Target, a putative quinol monooxygenase from Vibrio (possibly one domain of it): MYAVIVNFDIVPDEFDAFLPQMKANANASLQEPQCEQFDVCWNEGENTVFLYELYHSEEAFQFHLETAHFKHFNETTHHMISGKRITCFSQVHQNTRSDNS

Starting binder, a nanobody of 121 residues: EVQLVESGGGLVQAGGSLRLSCAASGRTFSILWMGWFRQAPGKERTFVARIESYGGTTYYADSVKGRFTISRDNAKNTVYLQMNSLKPEDTAIYYCAAEAYGTGEPSKTYWGQGTQVTVSS

Backbone model:
């Protein structure tokens, strides 16, 4: 498993337009065969978005970066983002309730 | 960490062309994008062009669209900026930039030392 943490700072006037685009990208990303989890987190009024992304491998994350939905997300949102930071982890002790799968 | 070295700057007449190169070296990091920014005397540093490492998507500032072309050799971690139809307002220090990520630390933008481009009228 390969974990990707993303923090976005969003231009305040753009937050309401950004969030639906991020949710659409998250939904499409979860359809990638090697994307295990893609969570979008925020607090109202803070103009920040936190992502937890979990892939089967680093190569699966690199595949995600080449998808049409990711490219579309980038094209439509890059003017809305005032800051972005990515932190990756190559070792993951995944601890999820497995009784639902 | 990642070091960026620009080359190809110089003096050129208006309407002329230059090709800038930037090579990335250092520790093994995964590069997300490479690009170019410029800073004219007394002005803020502004975006010129960038290319994504995955998928090869390019972005350009409006002021350079149709005149500048960014390209990349991923195997060499080198980015190129072909600058055509140069104008005096293109005169600036051109900085190579790259965002790279590694394990356990936030991604960081790395900057080169800059290369001077001077376009005479």

The site combines helical target residues, including Glu58, Phe61, Gln62, Leu65, Glu66 and His78, with a strand running from Lys84 to Phe89 and the nearby Tyr2 and Ser90. Numbering is sequential along each chain, with no antibody scheme applied. All structures and binding effects here come from computation rather than measurement. Each variant substitutes binder residues in the running best, initially the starting design, and is compared with it.

Binder Tyr101, in CDR3, packs against target Phe61 and Cys88. Does Tyr101→Met reduce binding to the target?

Prediction: Yes, it reduces it. No reliable bound arrangement emerges, perhaps because flexible methionine cannot reproduce the shape and polar tip of tyrosine.

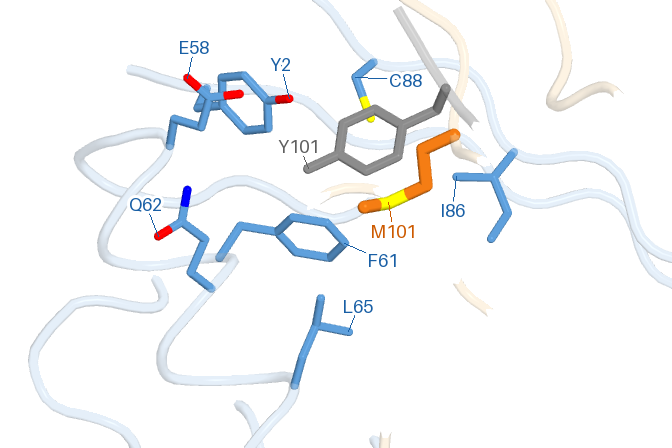
Tyr101→Met near target Phe61 and Cys88, with the old side chain gray, the new one orange and target residues blue. Dashes in these pictures mark polar contacts in a single prediction; the text follows the consensus of the predictions, so the two can differ.

In CDR2, Tyr54 hydrogen-bonds to target Gln62 and lies against Gln62, Leu65 and Glu66. In CDR3, Thr103 grazes target Cys88, Phe89 and Ser90. After Tyr54→Ile + Thr103→Leu, does binding go down?

Prediction: No, it stays about level, and neither substitution is kept. Ile54 retains Leu65 and Glu66 but loses Gln62, while Leu103 settles against the residues threonine only grazed. A loss and a gain may be cancelling.

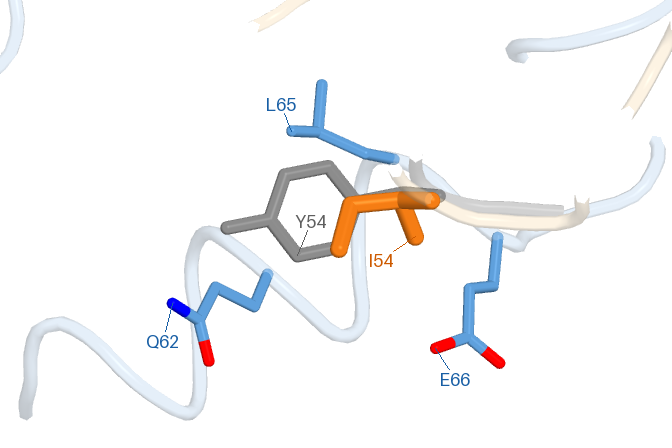
Tyr54→Ile beside target Gln62, Leu65 and Glu66.

Tyr59, in CDR2, rests on target His78. Does Tyr59→Asn confer improved recognition of the target?

Prediction: No, recognition worsens, and the binder's placement becomes uncertain. Small, polar asparagine probably offers the histidine ring too little surface.

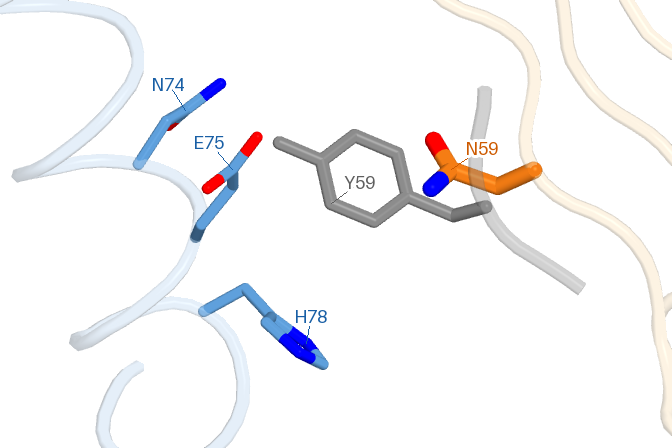
Tyr59→Asn near target Asn74, Glu75 and His78.

Gly55, in CDR2, brushes target Glu66 and Lys71, and Glu99, in CDR3, brushes target Lys84. Does Gly55→Phe + Glu99→Ser reduce binding?

Prediction: Yes, it reduces it, leaving no dependable model of the complex. Phenylalanine could crowd the loop, or serine could forfeit an attraction to the lysine; the effects cannot be separated.

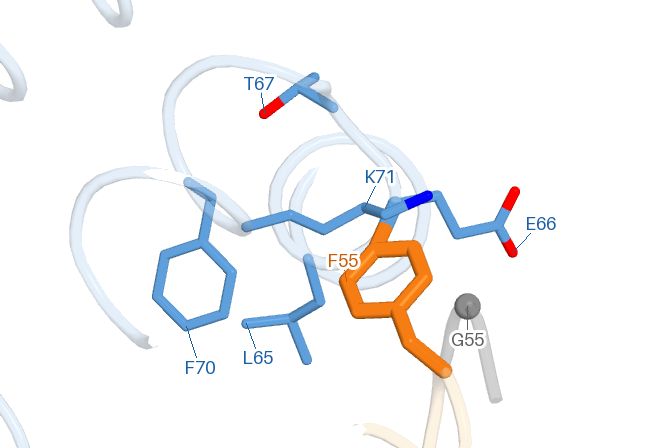
Gly55→Phe near target Glu66 and Lys71.

Ser107, in CDR3, packs against target Ile86 and hydrogen-bonds to its backbone through both main chain and side chain. After Ser107→Ile, does binding go down?

Prediction: Yes, it goes down, and no convincing fit is found. Isoleucine lacks the hydroxyl, and its bulk may push the backbones apart.

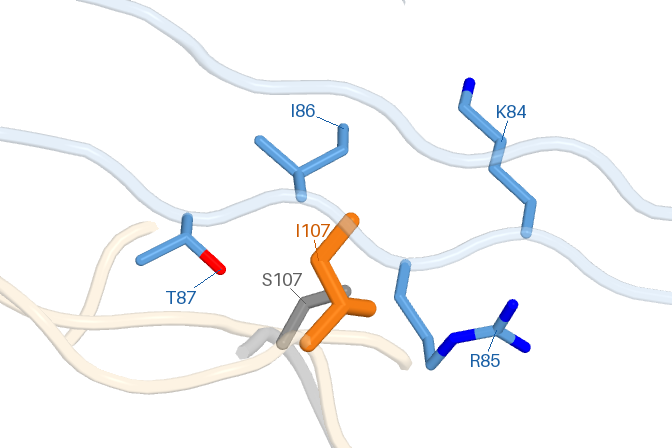
Ser107→Ile, laid onto the earlier design's pose, beside target Arg85 and Ile86.

Tyr59 meets target His78, while Tyr101 meets target Phe61 and Cys88. Does Tyr59→Phe + Tyr101→Phe improve recognition?

Prediction: No, recognition worsens, and the docking is unreliable. The rings remain, which suggests that at least one of the hydroxyls matters, although the starting contacts do not show why.

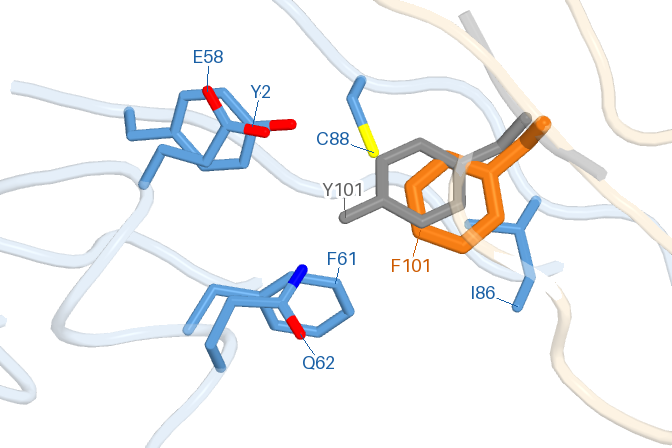
Tyr101→Phe near target Glu58, Phe61, Gln62 and Cys88.

Tyr59 leans on target His78, and Ser107 bonds to the backbone of target Ile86. Does Tyr59→His + Ser107→Ile reduce binding?

Prediction: Yes, it reduces it, with no clear binding mode. Ile107 is already unfavorable alone, so this says little about histidine at 59.

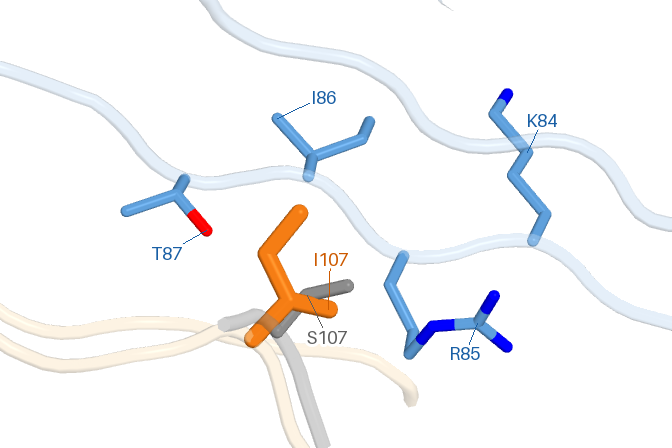
Ser107→Ile, overlaid on the earlier design's pose, near target Lys84 through Thr87.

Tyr54 covers target Gln62, Leu65 and Glu66, while Thr103 skims target Cys88 through Ser90. After Tyr54→Met + Thr103→Phe, does binding go down?

Prediction: Yes, it goes down, and the complex cannot be modelled with confidence. The ring may be missed at 54, or a ring may be too large at 103.

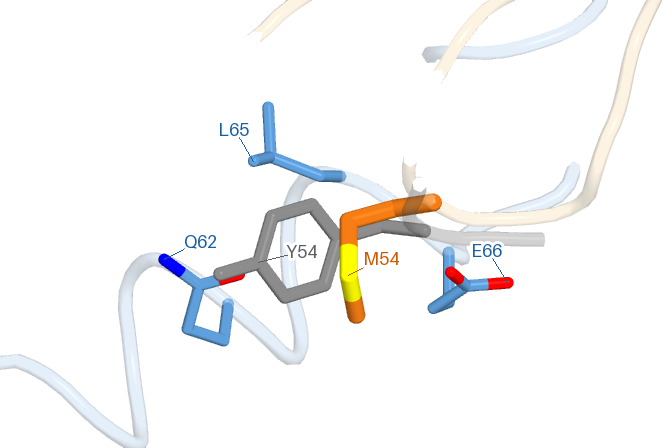
Tyr54→Met beside target Gln62, Leu65 and Glu66.

Ser30, in CDR1, hydrogen-bonds to target Glu58. Does Ser30→Arg confer improved recognition?

Prediction: Yes, recognition improves, and this variant becomes the running best. Arg30 lies against Glu58 and forms a salt bridge with it. A long, positively charged side chain likely suits this acidic spot better than a short hydroxyl.

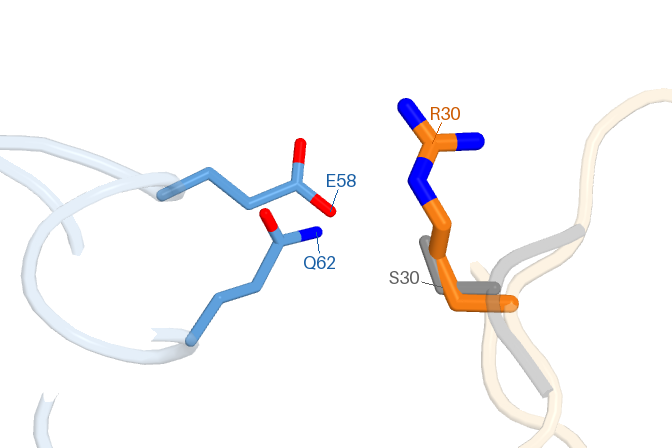
Ser30→Arg near target Glu58 and Gln62.

Phe29, in CDR1, has no steady contact with the target, and Thr103 only skims target Cys88, Phe89 and Ser90. Does Phe29→Trp + Thr103→Leu reduce binding?

Prediction: No, it increases it greatly, and both substitutions join Arg30 in the running best. Leu103 packs against target Tyr2, Cys88, Phe89 and Ser90, while Trp29 lightly touches Glu58 and Gln62. Binder Tyr101 also gains packing on Glu58 and a hydrogen bond to Gln62. Leucine plausibly fills a largely hydrophobic patch, but its share of the gain is not isolated from tryptophan's.

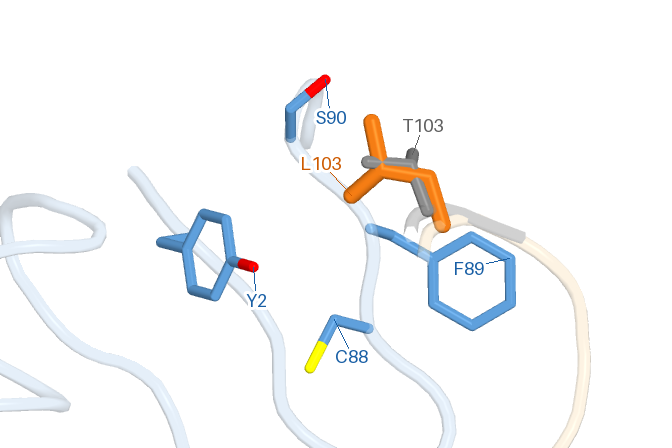
Thr103→Leu among target Tyr2, Cys88, Phe89 and Ser90.

Tyr54 hydrogen-bonds to target Gln62 and packs on Gln62, Leu65 and Glu66. Ala100, in CDR3, makes no lasting target contact. After Tyr54→Phe + Ala100→Ser, does binding go down?

Prediction: No, it goes up instead, and both are carried into the running best. Phe54 keeps the packing without the hydrogen bond, so the ring seems to matter more than the hydroxyl. Ser100 still has no steady partner, and the contacts do not explain the gain.

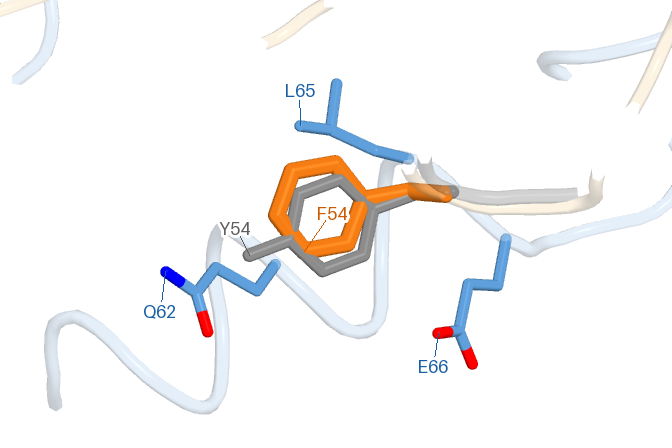
Tyr54→Phe against target Gln62, Leu65 and Glu66.

Tyr59 rests on target His78. Tyr101 now hydrogen-bonds to target Glu58 and Gln62 and packs on Glu58, Phe61 and Cys88. Does Tyr59→Leu + Tyr101→Phe improve recognition?

Prediction: No, recognition worsens sharply. Leu59 packs on Glu75 and His78, and binder Arg50 and Glu52 gain hydrogen bonds to target Asn74, but Phe101 retains only Cys88. Binder Trp29, Gly102 and Leu103 lose their links to target Gln62, Cys88 and Tyr2, respectively. The Tyr101 hydroxyl may steady this whole region, though Leu59 could share the blame.

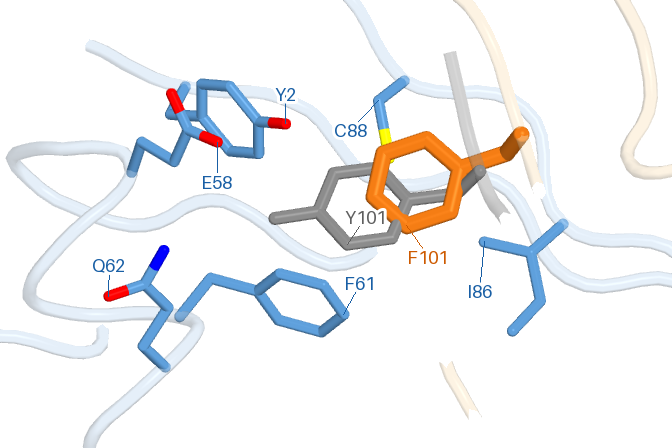
Tyr101→Phe among target Glu58, Phe61, Gln62 and Cys88.

Gly104, in CDR3, forms a backbone-to-backbone hydrogen bond with target Cys88. Does Gly104→Pro reduce binding?

Prediction: Yes, it reduces it greatly. Pro104 merely grazes Thr87 and Cys88, and binder Gly102 also loses its backbone bond to Cys88. Proline has no amide hydrogen and restricts the backbone, which probably disrupts pairing with the target strand.

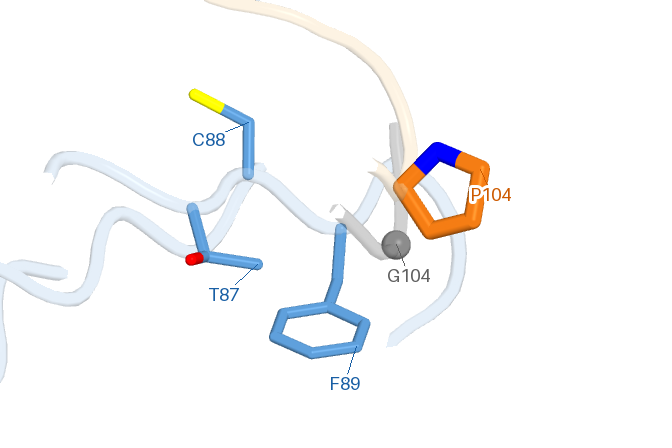
Gly104→Pro beside target Thr87, Cys88 and Phe89.

In CDR3, Pro106 packs on target Arg85, and Ser107 hydrogen-bonds to target Ile86. After Pro106→Leu + Ser107→Arg, does binding go down?

Prediction: Yes, it goes down steeply, with no trustworthy bound structure. Arginine may be too bulky here, as isoleucine seems to be, and it brings positive charge near target Lys84 and Arg85. Losing proline could also loosen the loop.

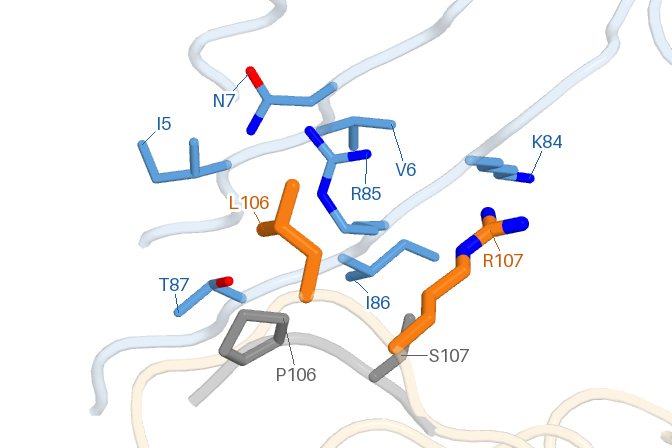
Pro106→Leu + Ser107→Arg, laid onto the earlier design's pose, near target Lys84, Arg85 and Ile86.

Arg30 forms a salt bridge with target Glu58, and Leu103 packs on target Tyr2, Cys88, Phe89 and Ser90. Does Arg30→Ser + Leu103→Val improve recognition?

Prediction: No, recognition is far worse. Ser30 has no steady contact, Val103 only brushes Cys88 and Ser90, and binder Pro106 loses its packing on target Arg85. Both shorter side chains appear to fall short of their partners.

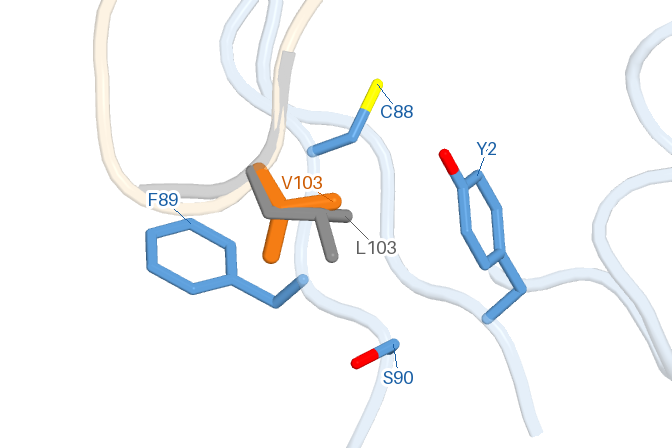
Leu103→Val near target Tyr2, Cys88, Phe89 and Ser90.

Arg30 pairs its charge with target Glu58. Does Arg30→Val alone reduce binding?

Prediction: Yes, it reduces it greatly. Val30 just grazes Glu58 and Gln62. Binder Tyr59 gains packing on target Asn74, but the Trp29 bond to Gln62, the Tyr101 packing on Glu58 and the Gly102 bond to Cys88 disappear. The salt bridge likely helps hold neighboring contacts in place.

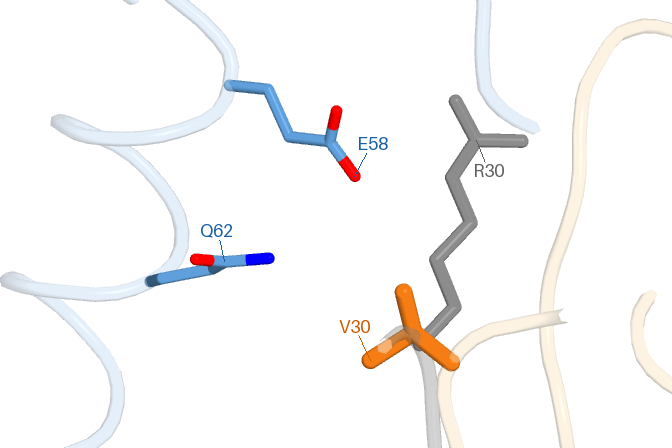
Arg30→Val near target Glu58 and Gln62.

Phe54 lies on target Gln62, Leu65 and Glu66, and Tyr59 on target His78. After Phe54→Met + Tyr59→Glu, does binding go down?

Prediction: Yes, it goes down a long way, even though binder Glu52 gains a hydrogen bond to target Asn74. Met54 keeps the same partners, whereas Glu59 hardly reaches His78. That points toward the lost ring at 59, or a new negative charge near target Glu75, without ruling out a cost from methionine.

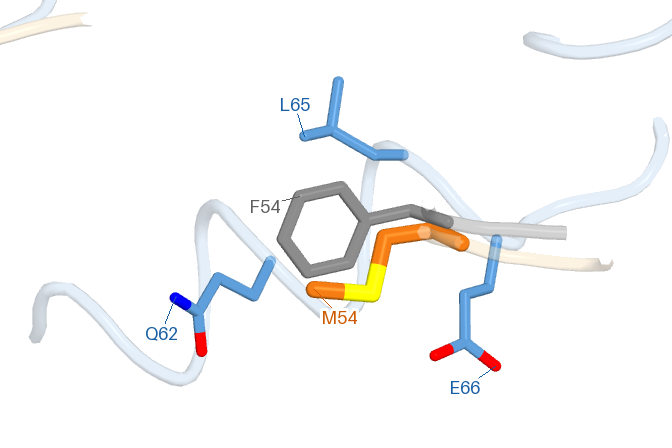
Phe54→Met against target Gln62, Leu65 and Glu66.

Gly55 skims target Glu66 and Lys71. Tyr101 hydrogen-bonds to target Glu58 and Gln62 and packs on Glu58, Phe61 and Cys88. Does Gly55→Ala + Tyr101→Leu improve recognition?

Prediction: No, recognition worsens sharply, and the binder has no reliable placement. Leucine, like methionine, lacks both ring and hydroxyl, which could be explanation enough. Alanine's own effect is unknown.

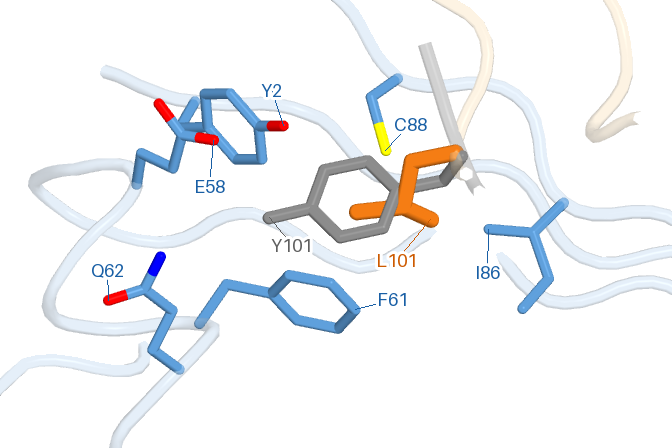
Tyr101→Leu among target Glu58, Phe61, Gln62 and Cys88.

Arg30 holds target Glu58 through a salt bridge. Does Arg30→Leu reduce binding?

Prediction: Yes, it reduces it greatly. Leu30 makes only glancing contact with Glu58, and binder Trp29, Tyr101 and Leu103 lose contacts with target Gln62, Glu58 and Tyr2, respectively. Alongside the valine result, this suggests that hydrophobic bulk cannot replace arginine's charge and reach.

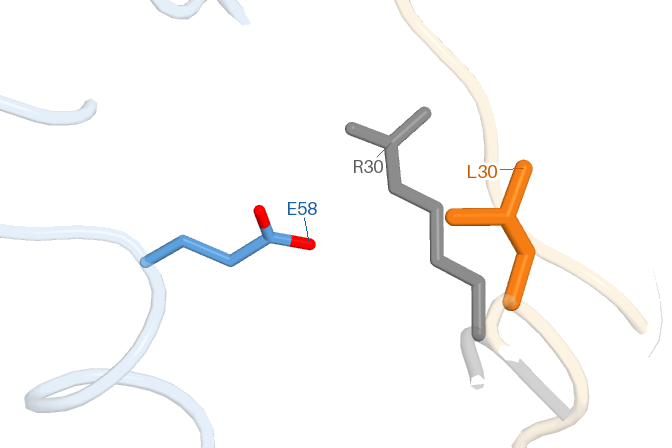
Arg30→Leu beside target Glu58.

The best design overall carries Phe29→Trp + Ser30→Arg + Tyr54→Phe + Ala100→Ser + Thr103→Leu. It is predicted to bind far better than the starting design, through a confidently modelled interface.

Final binder: EVQLVESGGGLVQAGGSLRLSCAASGRTWRILWMGWFRQAPGKERTFVARIESFGGTTYYADSVKGRFTISRDNAKNTVYLQMNSLKPEDTAIYYCAAESYGLGEPSKTYWGQGTQVTVSS

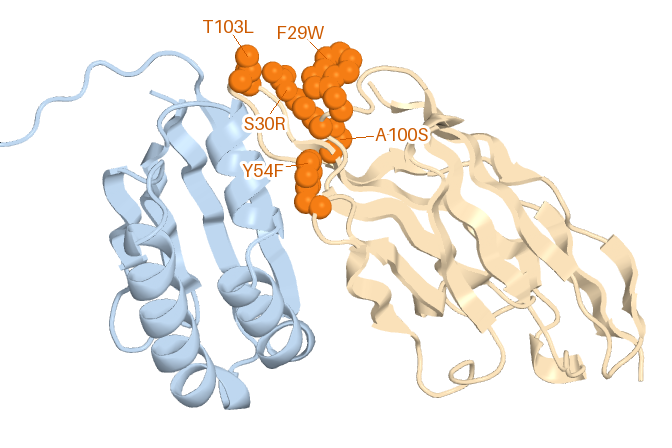
The final complex, with the target pale blue, the binder pale orange and side chains that differ from the start as orange spheres.

Along the target's strand, the predictions favor a CDR3 that pairs backbone to backbone: binder Gly102 and Gly104 with Cys88, and the small, hydroxyl-bearing Ser107 with Ile86. Between these, Pro106 packs on target Arg85, and the hydrophobic Leu103 covers target Tyr2, Cys88, Phe89 and Ser90.

On the helices, they favor the long, positive Arg30 opposite target Glu58, and Tyr101, whose ring meets Phe61 and whose hydroxyl can bond to Glu58 and Gln62. The binder's Trp29 backbone also bonds to Gln62, Phe54 lays a ring over Gln62, Leu65 and Glu66, Thr57 meets Glu75, and Tyr59 rests on His78. Trp29, Phe54, Ser100 and Leu103 each arrive in a pair, so their individual value remains uncertain.

The predictions argue against nonpolar replacements for Arg30, proline at 104, bulk at 107, and giving up Tyr59 or Tyr101. Enlarging Gly55 and placing valine or phenylalanine at 103 also fare poorly, though these are tried only alongside other substitutions.